Target, an endoribonuclease L-PSP/chorismate mutase-like domain-containing protein: MTTLTGRAGVAGYGDHSVTAHLPLRHGGVVVESRIQARGLYLPPPLRLPADAPMPFAWARRFGDRVHISGHGPQAPDGNPAGPFGRVGIEVSPDEARQSARLALLAVLGSLKREIGDLGRVAAWLRLEGFVLTAAGFDRATTVVAAASELLVDLFGPETGRHARTAVGVTATPLNSPVVIAAEVALRT

Starting design, a 67-residue minibinder: MTTKERYEAAFARLIARGVDPEVIARLEREVNEKFGDDAEKVFSEALDRAGDDQTFLALLQAIVIYA

Predicted complex (target, then binder):
Amino acid sequence: MTTLTGRAGVAGYGDHSVTAHLPLRHGGVVVESRIQARGLYLPPPLRLPADAPMPFAWARRFGDRVHISGHGPQAPDGNPAGPFGRVGIEVSPDEARQSARLALLAVLGSLKREIGDLGRVAAWLRLEGFVLTAAGFDRATTVVAAASELLVDLFGPETGRHARTAVGVTATPLNSPVVIAAEVALRT
Amino acid sequence: MTTKERYEAAFARLIARGVDPEVIARLEREVNEKFGDDAEKVFSEALDRAGDDQTFLALLQAIVIYA
């Protein structure tokens, strides 16, 4: 079945057209379309004032693996996004779950810049979640789960299924409540 | 307003909202030490890009720790 005549709706699994040699938008894994449909954004890279250089990469590809640095939440303009502080004191768990989603979207932004097309991801191998916690806050895994849920929602249960670290820490860059790092394998 | 007047006003507002003055003093010192003659450009660009005082503070922290 071709998709040149447009897009089958969500309910139209058994569509009709010849699509084998054209990009599939309906029913396929088109992550960017899913992001847009949910009203989400991929932020541009964090840019330092005065174009100051950084001694590391936000994403580094070697062969069919991409290693993605720890990202905090970013606003649509790429600036760090609040709230800032320790989960359980300055930042509520619900706010932190939203910060985790934004941090994941920042990871996706850097990944897309490195590989061009998020559809190239064969598997999310590892997601590392670091939560800036008050002493005694023991729900870091619940906070990181917001990012895990979004990842599986965007990439599906096979590609989006990942190994995970989810821990509390005493400090993060910029006092961000959540930092997310990851590793993916690309389709060959 | 000069760049210095602008960022001192932002710092004063942050302190009034509960940010530790020593955190701010250290951060200002670190920017000046790290960037020397370019520090005013760093402050000015951070002010221009930030939509609020917390974002301004975060951008200064970012350049100190990542640059």

The site is made of largely nonpolar target loops: a stretch from Leu46 to Trp58, a patch formed by Asn79, Pro80 and Phe84, and a loop carrying Pro173 and Leu174. The binder meets them mainly with helices 3 and 4. Every structure and binding outcome here is computed, and none is measured.

## Candidate 1

The R49K+L59E+I65L variant is predicted to lose much of the starting design's affinity. In the starting binder, Arg49 on helix 3 hydrogen-bonds to the target's Arg47 backbone and Asn79. On helix 4, Leu59 rests on target Asn79 and Pro80, and Ile65 on target Pro173 and Leu174. The variant cannot be placed reliably. Burying a charge at position 59 is a plausible cost, but no replacement is tested alone.

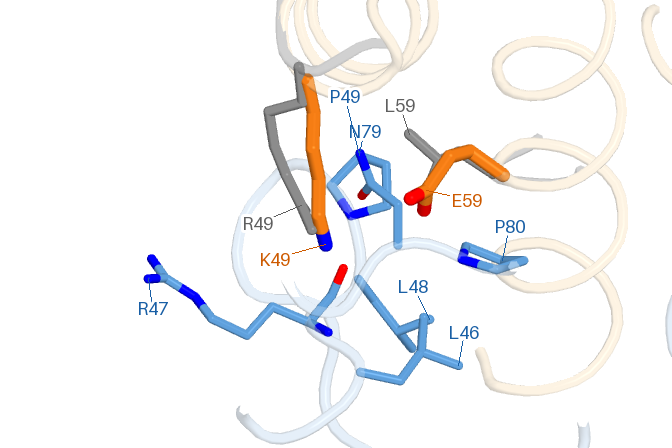
R49K+L59E laid onto the earlier design's pose near target Arg47, Asn79 and Pro80, with old side chains gray, new ones orange and target residues blue. In every panel, a dashed line is a polar contact in that particular model; the description keeps to bonds found in a majority of the models.

## Candidate 2

With A16G+L59V+A62Q introduced, predicted affinity falls sharply, and no dependable complex emerges. Binder Ala16 has no steady target contact, though glycine could loosen helix 1. Valine shortens the side chain facing target Asn79 and Pro80, while glutamine adds polar bulk where Ala62 meets target Leu174. Any of these could contribute.

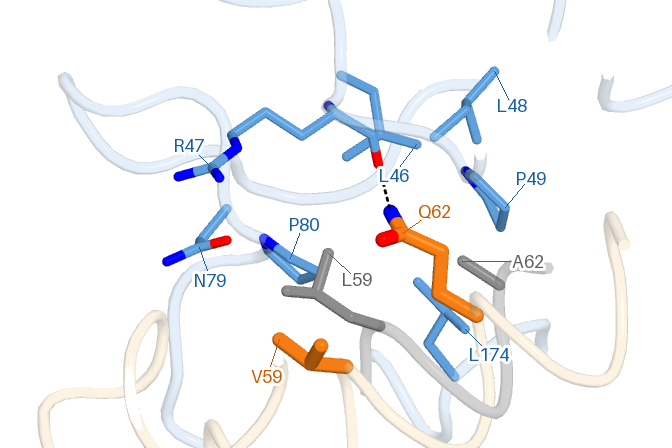
A62Q+L59V near target Asn79, Pro80 and Leu174.

## Candidate 3

The replacement is R49M, and the computed verdict is stabilizing for binding. Arginine's side-chain hydrogen bonds disappear, but the binder backbone still bonds to target Asn79. Met49 lies along target Arg47, Leu48 and Pro49, while binder Tyr66 loses target Leu48. A flexible, uncharged side chain probably suits this stretch because it packs without bringing another positive charge near target Arg47. R49M is carried forward.

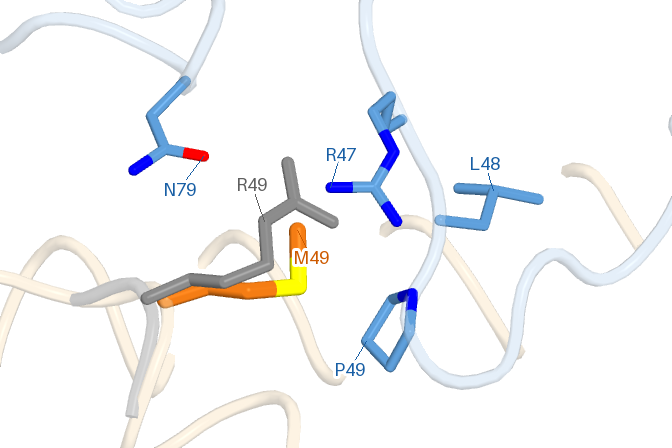
R49M beside target Arg47, Leu48, Pro49 and Asn79.

## Candidate 4

Predicted binding with E45K+T55V improves. On helix 3, Lys45 keeps target Pro49 but gives up glutamate's packing and hydrogen bond with target Ala50. On helix 4, Val55 touches target Asn79 as threonine does. Binder Val42 and Leu59 now reach target Pro49, and Phe35 reaches target Ala50, although Ile63 leaves target Ala52. This repacking may explain the gain, which cannot be assigned to either replacement. Both join the best design so far.

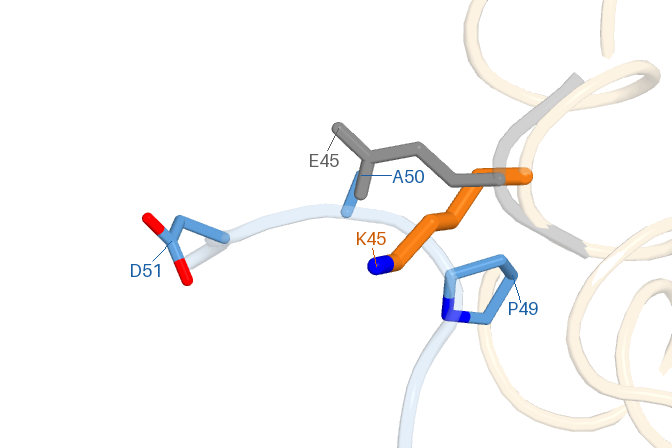
E45K beside target Pro49, Ala50 and Asp51.

## Candidate 5

If we introduce A46I+A58R, we see much looser modelled binding, with no trustworthy placement. Binder Ala46 on helix 3 sits against target Pro49, and Ala58 on helix 4 against target Pro80 and Phe84. Larger side chains may crowd these spots, and arginine also brings charge to a nonpolar patch.

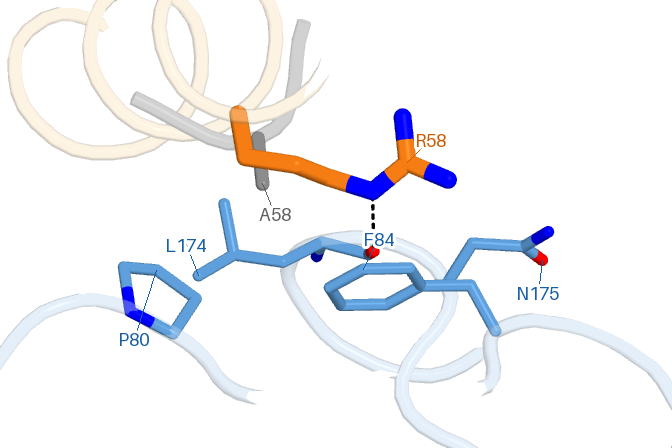
A58R near target Pro80, Phe84 and Leu174.

## Candidate 6

M49W+L59W+A62M makes predicted binding far weaker. All three replacements enlarge binder side chains that already touch the target: Met49 at target Arg47 through Pro49, Leu59 at target Pro49 and Pro80, and Ala62 at target Leu174. Overfilling is a reasonable guess, but the new contacts are too uncertain to read.

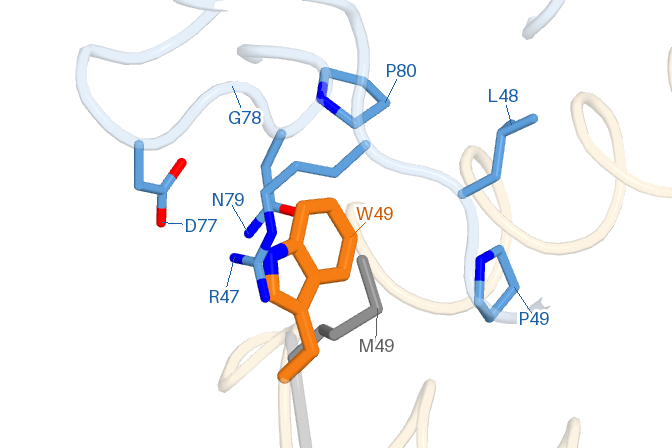
M49W laid onto the earlier design's pose near target Arg47, Pro49 and Asn79.

## Candidate 7

The A39S+K45E+M49R variant is expected to lose a great deal of affinity. Binder position 39 has no steady contact before or after. Glu45 and Arg49 recover their original hydrogen bonds, but Arg49 sits close to the like charge of target Arg47. Binder Val42 and Ala46 lose target Pro49, and Phe35 loses target Ala50. The restored bonds apparently do not pay for the repulsion and lost packing.

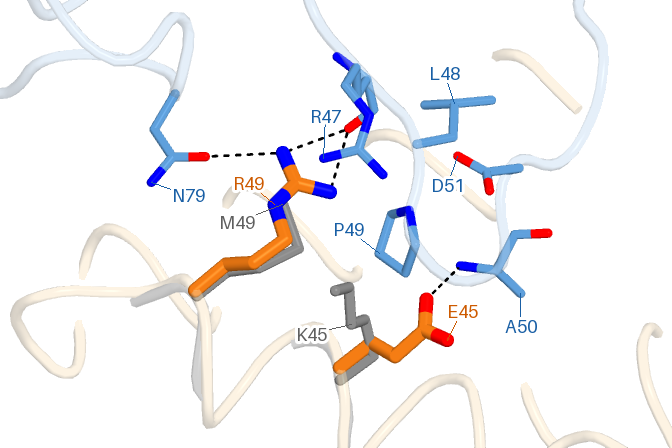
M49R+K45E near target Arg47, Pro49, Ala50 and Asn79.

## Candidate 8

With A58V introduced, computed affinity falls. Binder Val58 keeps target Pro80 and Phe84 and adds Leu174. Some other contacts appear too, but binder Leu59 loses target Pro80, and Gln61 loses target Leu174. The branched side chain seems to disturb how its neighbours sit.

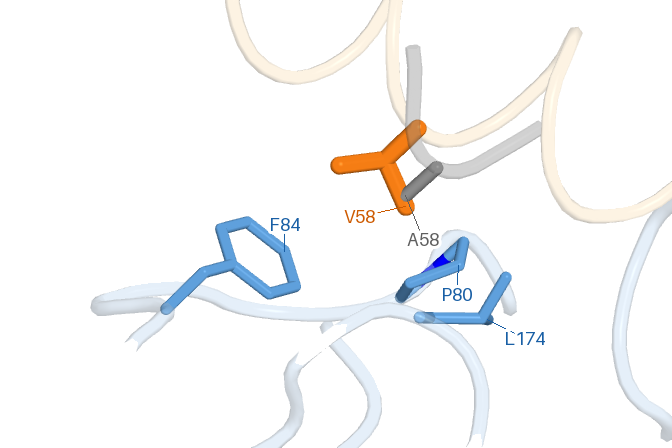
A58V among target Pro80, Phe84 and Leu174.

## Candidate 9

For A46I+I63V, the predicted verdict is strongly destabilizing for binding. Binder Ile46 still touches target Pro49. On helix 4, Ile63 spans target Leu48, Pro49 and Ala50, whereas valine reaches only Pro49. Binder Val42, Met49 and Leu59 all lose that proline. Extra bulk at 46 may push the loop away, the shorter residue at 63 may hold it poorly, or both.

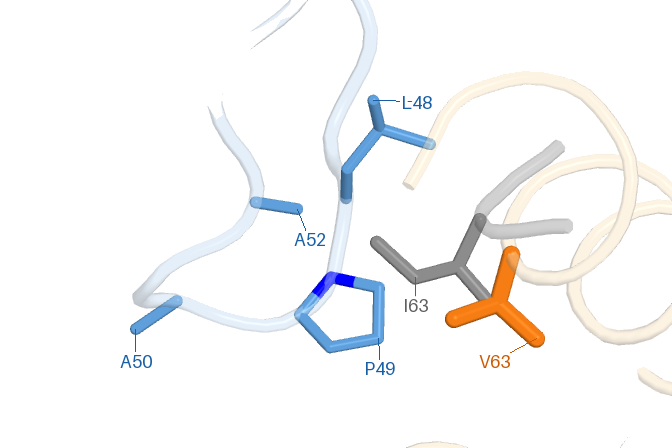
I63V beside target Leu48, Pro49 and Ala50.

## Candidate 10

Modelled binding with F35Y+L59F+Y66E worsens greatly. Binder Tyr35 on helix 2 keeps target Ala50, and Phe59 adds target Leu48 and Asn79 to leucine's contacts. Near the end of helix 4, Tyr66 covers target Leu46, Met54, Phe56 and Trp58, but glutamate only grazes target Pro173. Abandoning that hydrophobic patch is a likely cost. Crowding by Phe59 may also matter, since binder Ala58 loses target Pro80.

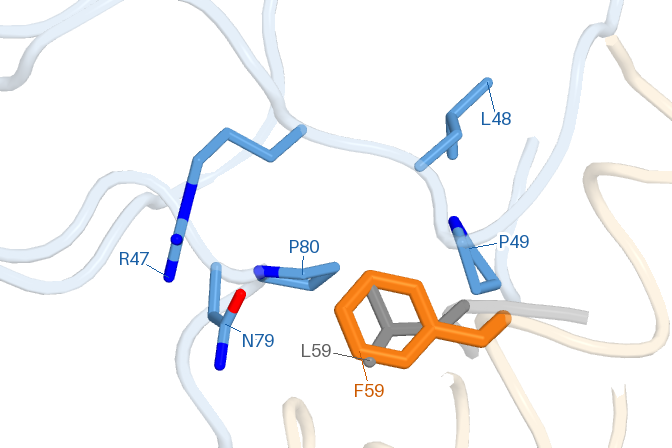
L59F among target Leu48, Pro49, Asn79 and Pro80.

## Candidate 11

If we introduce A58S, the prediction is much looser binding. Binder Ser58 retains target Pro80 but loses Phe84. Serine is close to alanine in size, so the likely problem is a hydroxyl in nonpolar surroundings.

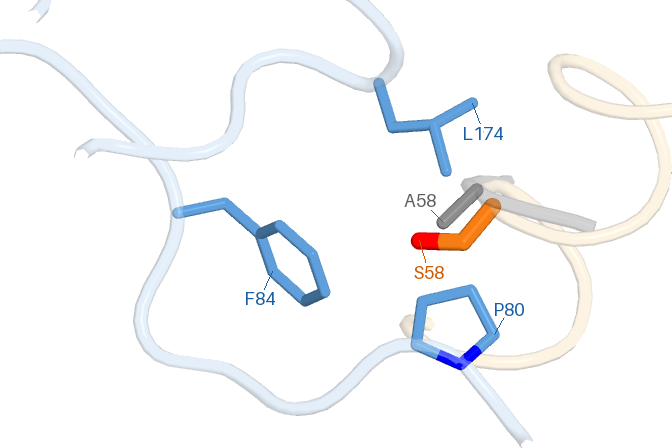
A58S near target Pro80, Phe84 and Leu174.

## Candidate 12

I63F makes computed binding far weaker and leaves the binder's position uncertain. Binder Ile63 fits against target Leu48, Pro49 and Ala50, where a rigid aromatic ring probably lacks room.

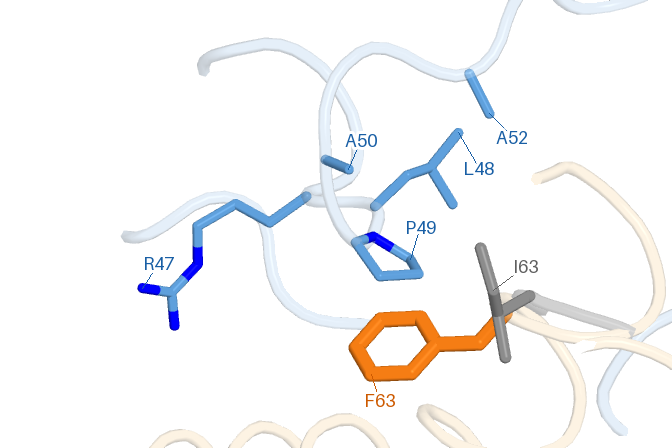
I63F near target Leu48, Pro49 and Ala50.

## Candidate 13

The A58L variant is predicted to suffer a large loss of affinity. Leucine still touches target Pro80 and Phe84, but binder Met49 loses its backbone hydrogen bond to target Asn79. As with valine, binder Leu59 and Gln61 lose target Pro80 and Leu174, respectively. The larger side chain may wedge the surfaces apart.

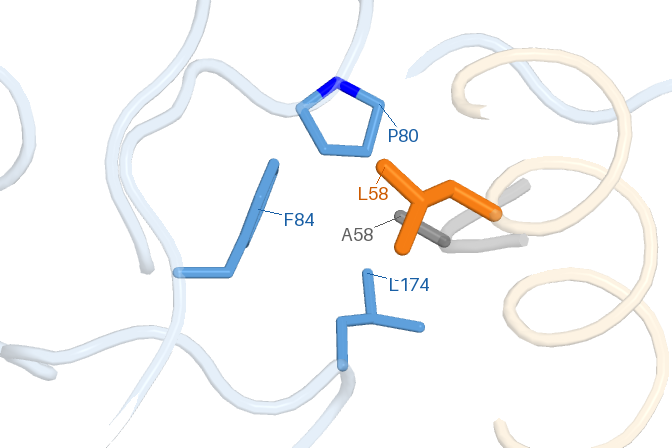
A58L beside target Pro80, Phe84 and Leu174.

## Candidate 14

With Q61R+I63L+Y66L introduced, predicted affinity rises. All three lie on helix 4. Arg61 keeps glutamine's contact with target Leu174, and Leu63 holds target Pro49 and Ala50 but drops Leu48. Leu66 keeps target Met54 and trades Leu46, Phe56 and Trp58 for Pro173 and Leu174. Unlike glutamate, leucine preserves nonpolar packing here, though the contacts do not clearly explain the gain. All three replacements are carried forward.

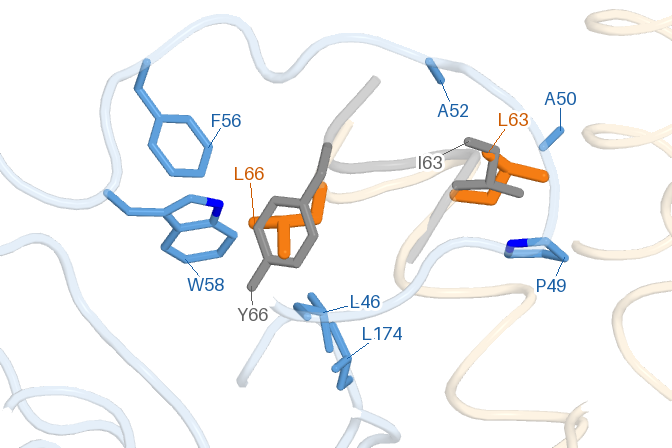
Y66L+I63L near target Leu46, Pro49, Ala50, Phe56, Trp58 and Leu174.

## Candidate 15

The change is F35Y+M49R+A67V, and the modelled verdict is destabilizing for binding. Binder Tyr35 and the terminal Val67 keep the existing contacts with target Ala50 and Ala52, respectively. Arg49 hydrogen-bonds to the target's Leu48 backbone but again approaches target Arg47, and binder Leu66 loses target Leu174. Charge repulsion would fit the earlier results, although it is not isolated here. None of these replacements is kept.

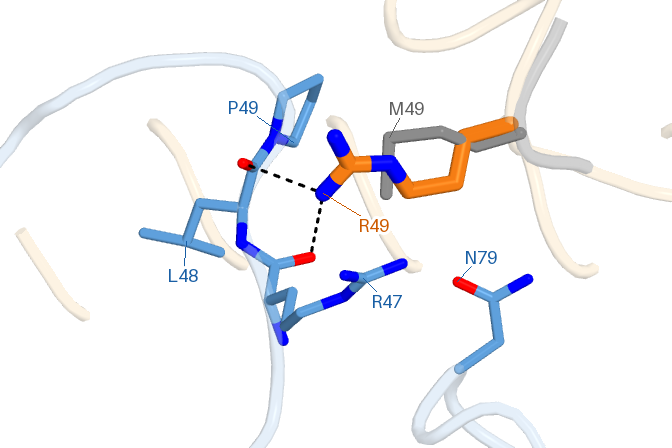
M49R beside target Arg47, Leu48, Pro49 and Asn79.

## The resulting design

Candidate 14 is the overall best. It carries E45K+R49M+T55V+Q61R+I63L+Y66L and is predicted to bind far better than the starting design, with a confidently modelled interface.

Final sequence: MTTKERYEAAFARLIARGVDPEVIARLEREVNEKFGDDAEKVFSKALDMAGDDQVFLALLRALVILA

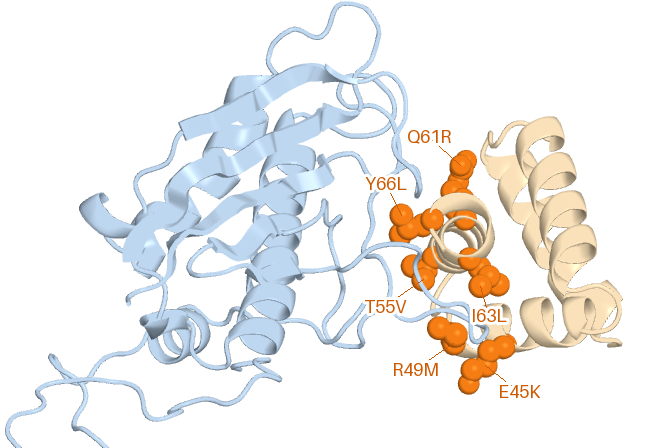
The whole final complex, with the target pale blue, the binder pale orange and side chains that differ from the start as orange spheres.

## What this target wants

The predictions favor closely fitted nonpolar packing around target Pro49, supplied by binder Ala46, Met49, Leu59 and Leu63. Methionine at 49 is the only gain shown in isolation: it does better than arginine while keeping the backbone hydrogen bond to target Asn79. Against target Pro80 and Phe84, binder position 58 favors a small nonpolar side chain, with alanine ahead of valine, leucine and serine. Binder Ala62, Ile65 and Leu66 cover the target's Pro173 and Leu174 loop, and Leu66 also reaches target Met54. The binder's Lys45, Val55, Arg61, Leu63 and Leu66 are supported only in combination.

The predictions disfavor arginine at binder position 49, bulk or a hydroxyl at 58, and phenylalanine at 63. With less certainty, because these come in groups, they also argue against enlarging Ala46 or Ala62, replacing Leu59, and putting glutamate at 66. Extra contacts or hydrogen bonds appear to be a poor trade when they unsettle neighbouring packing.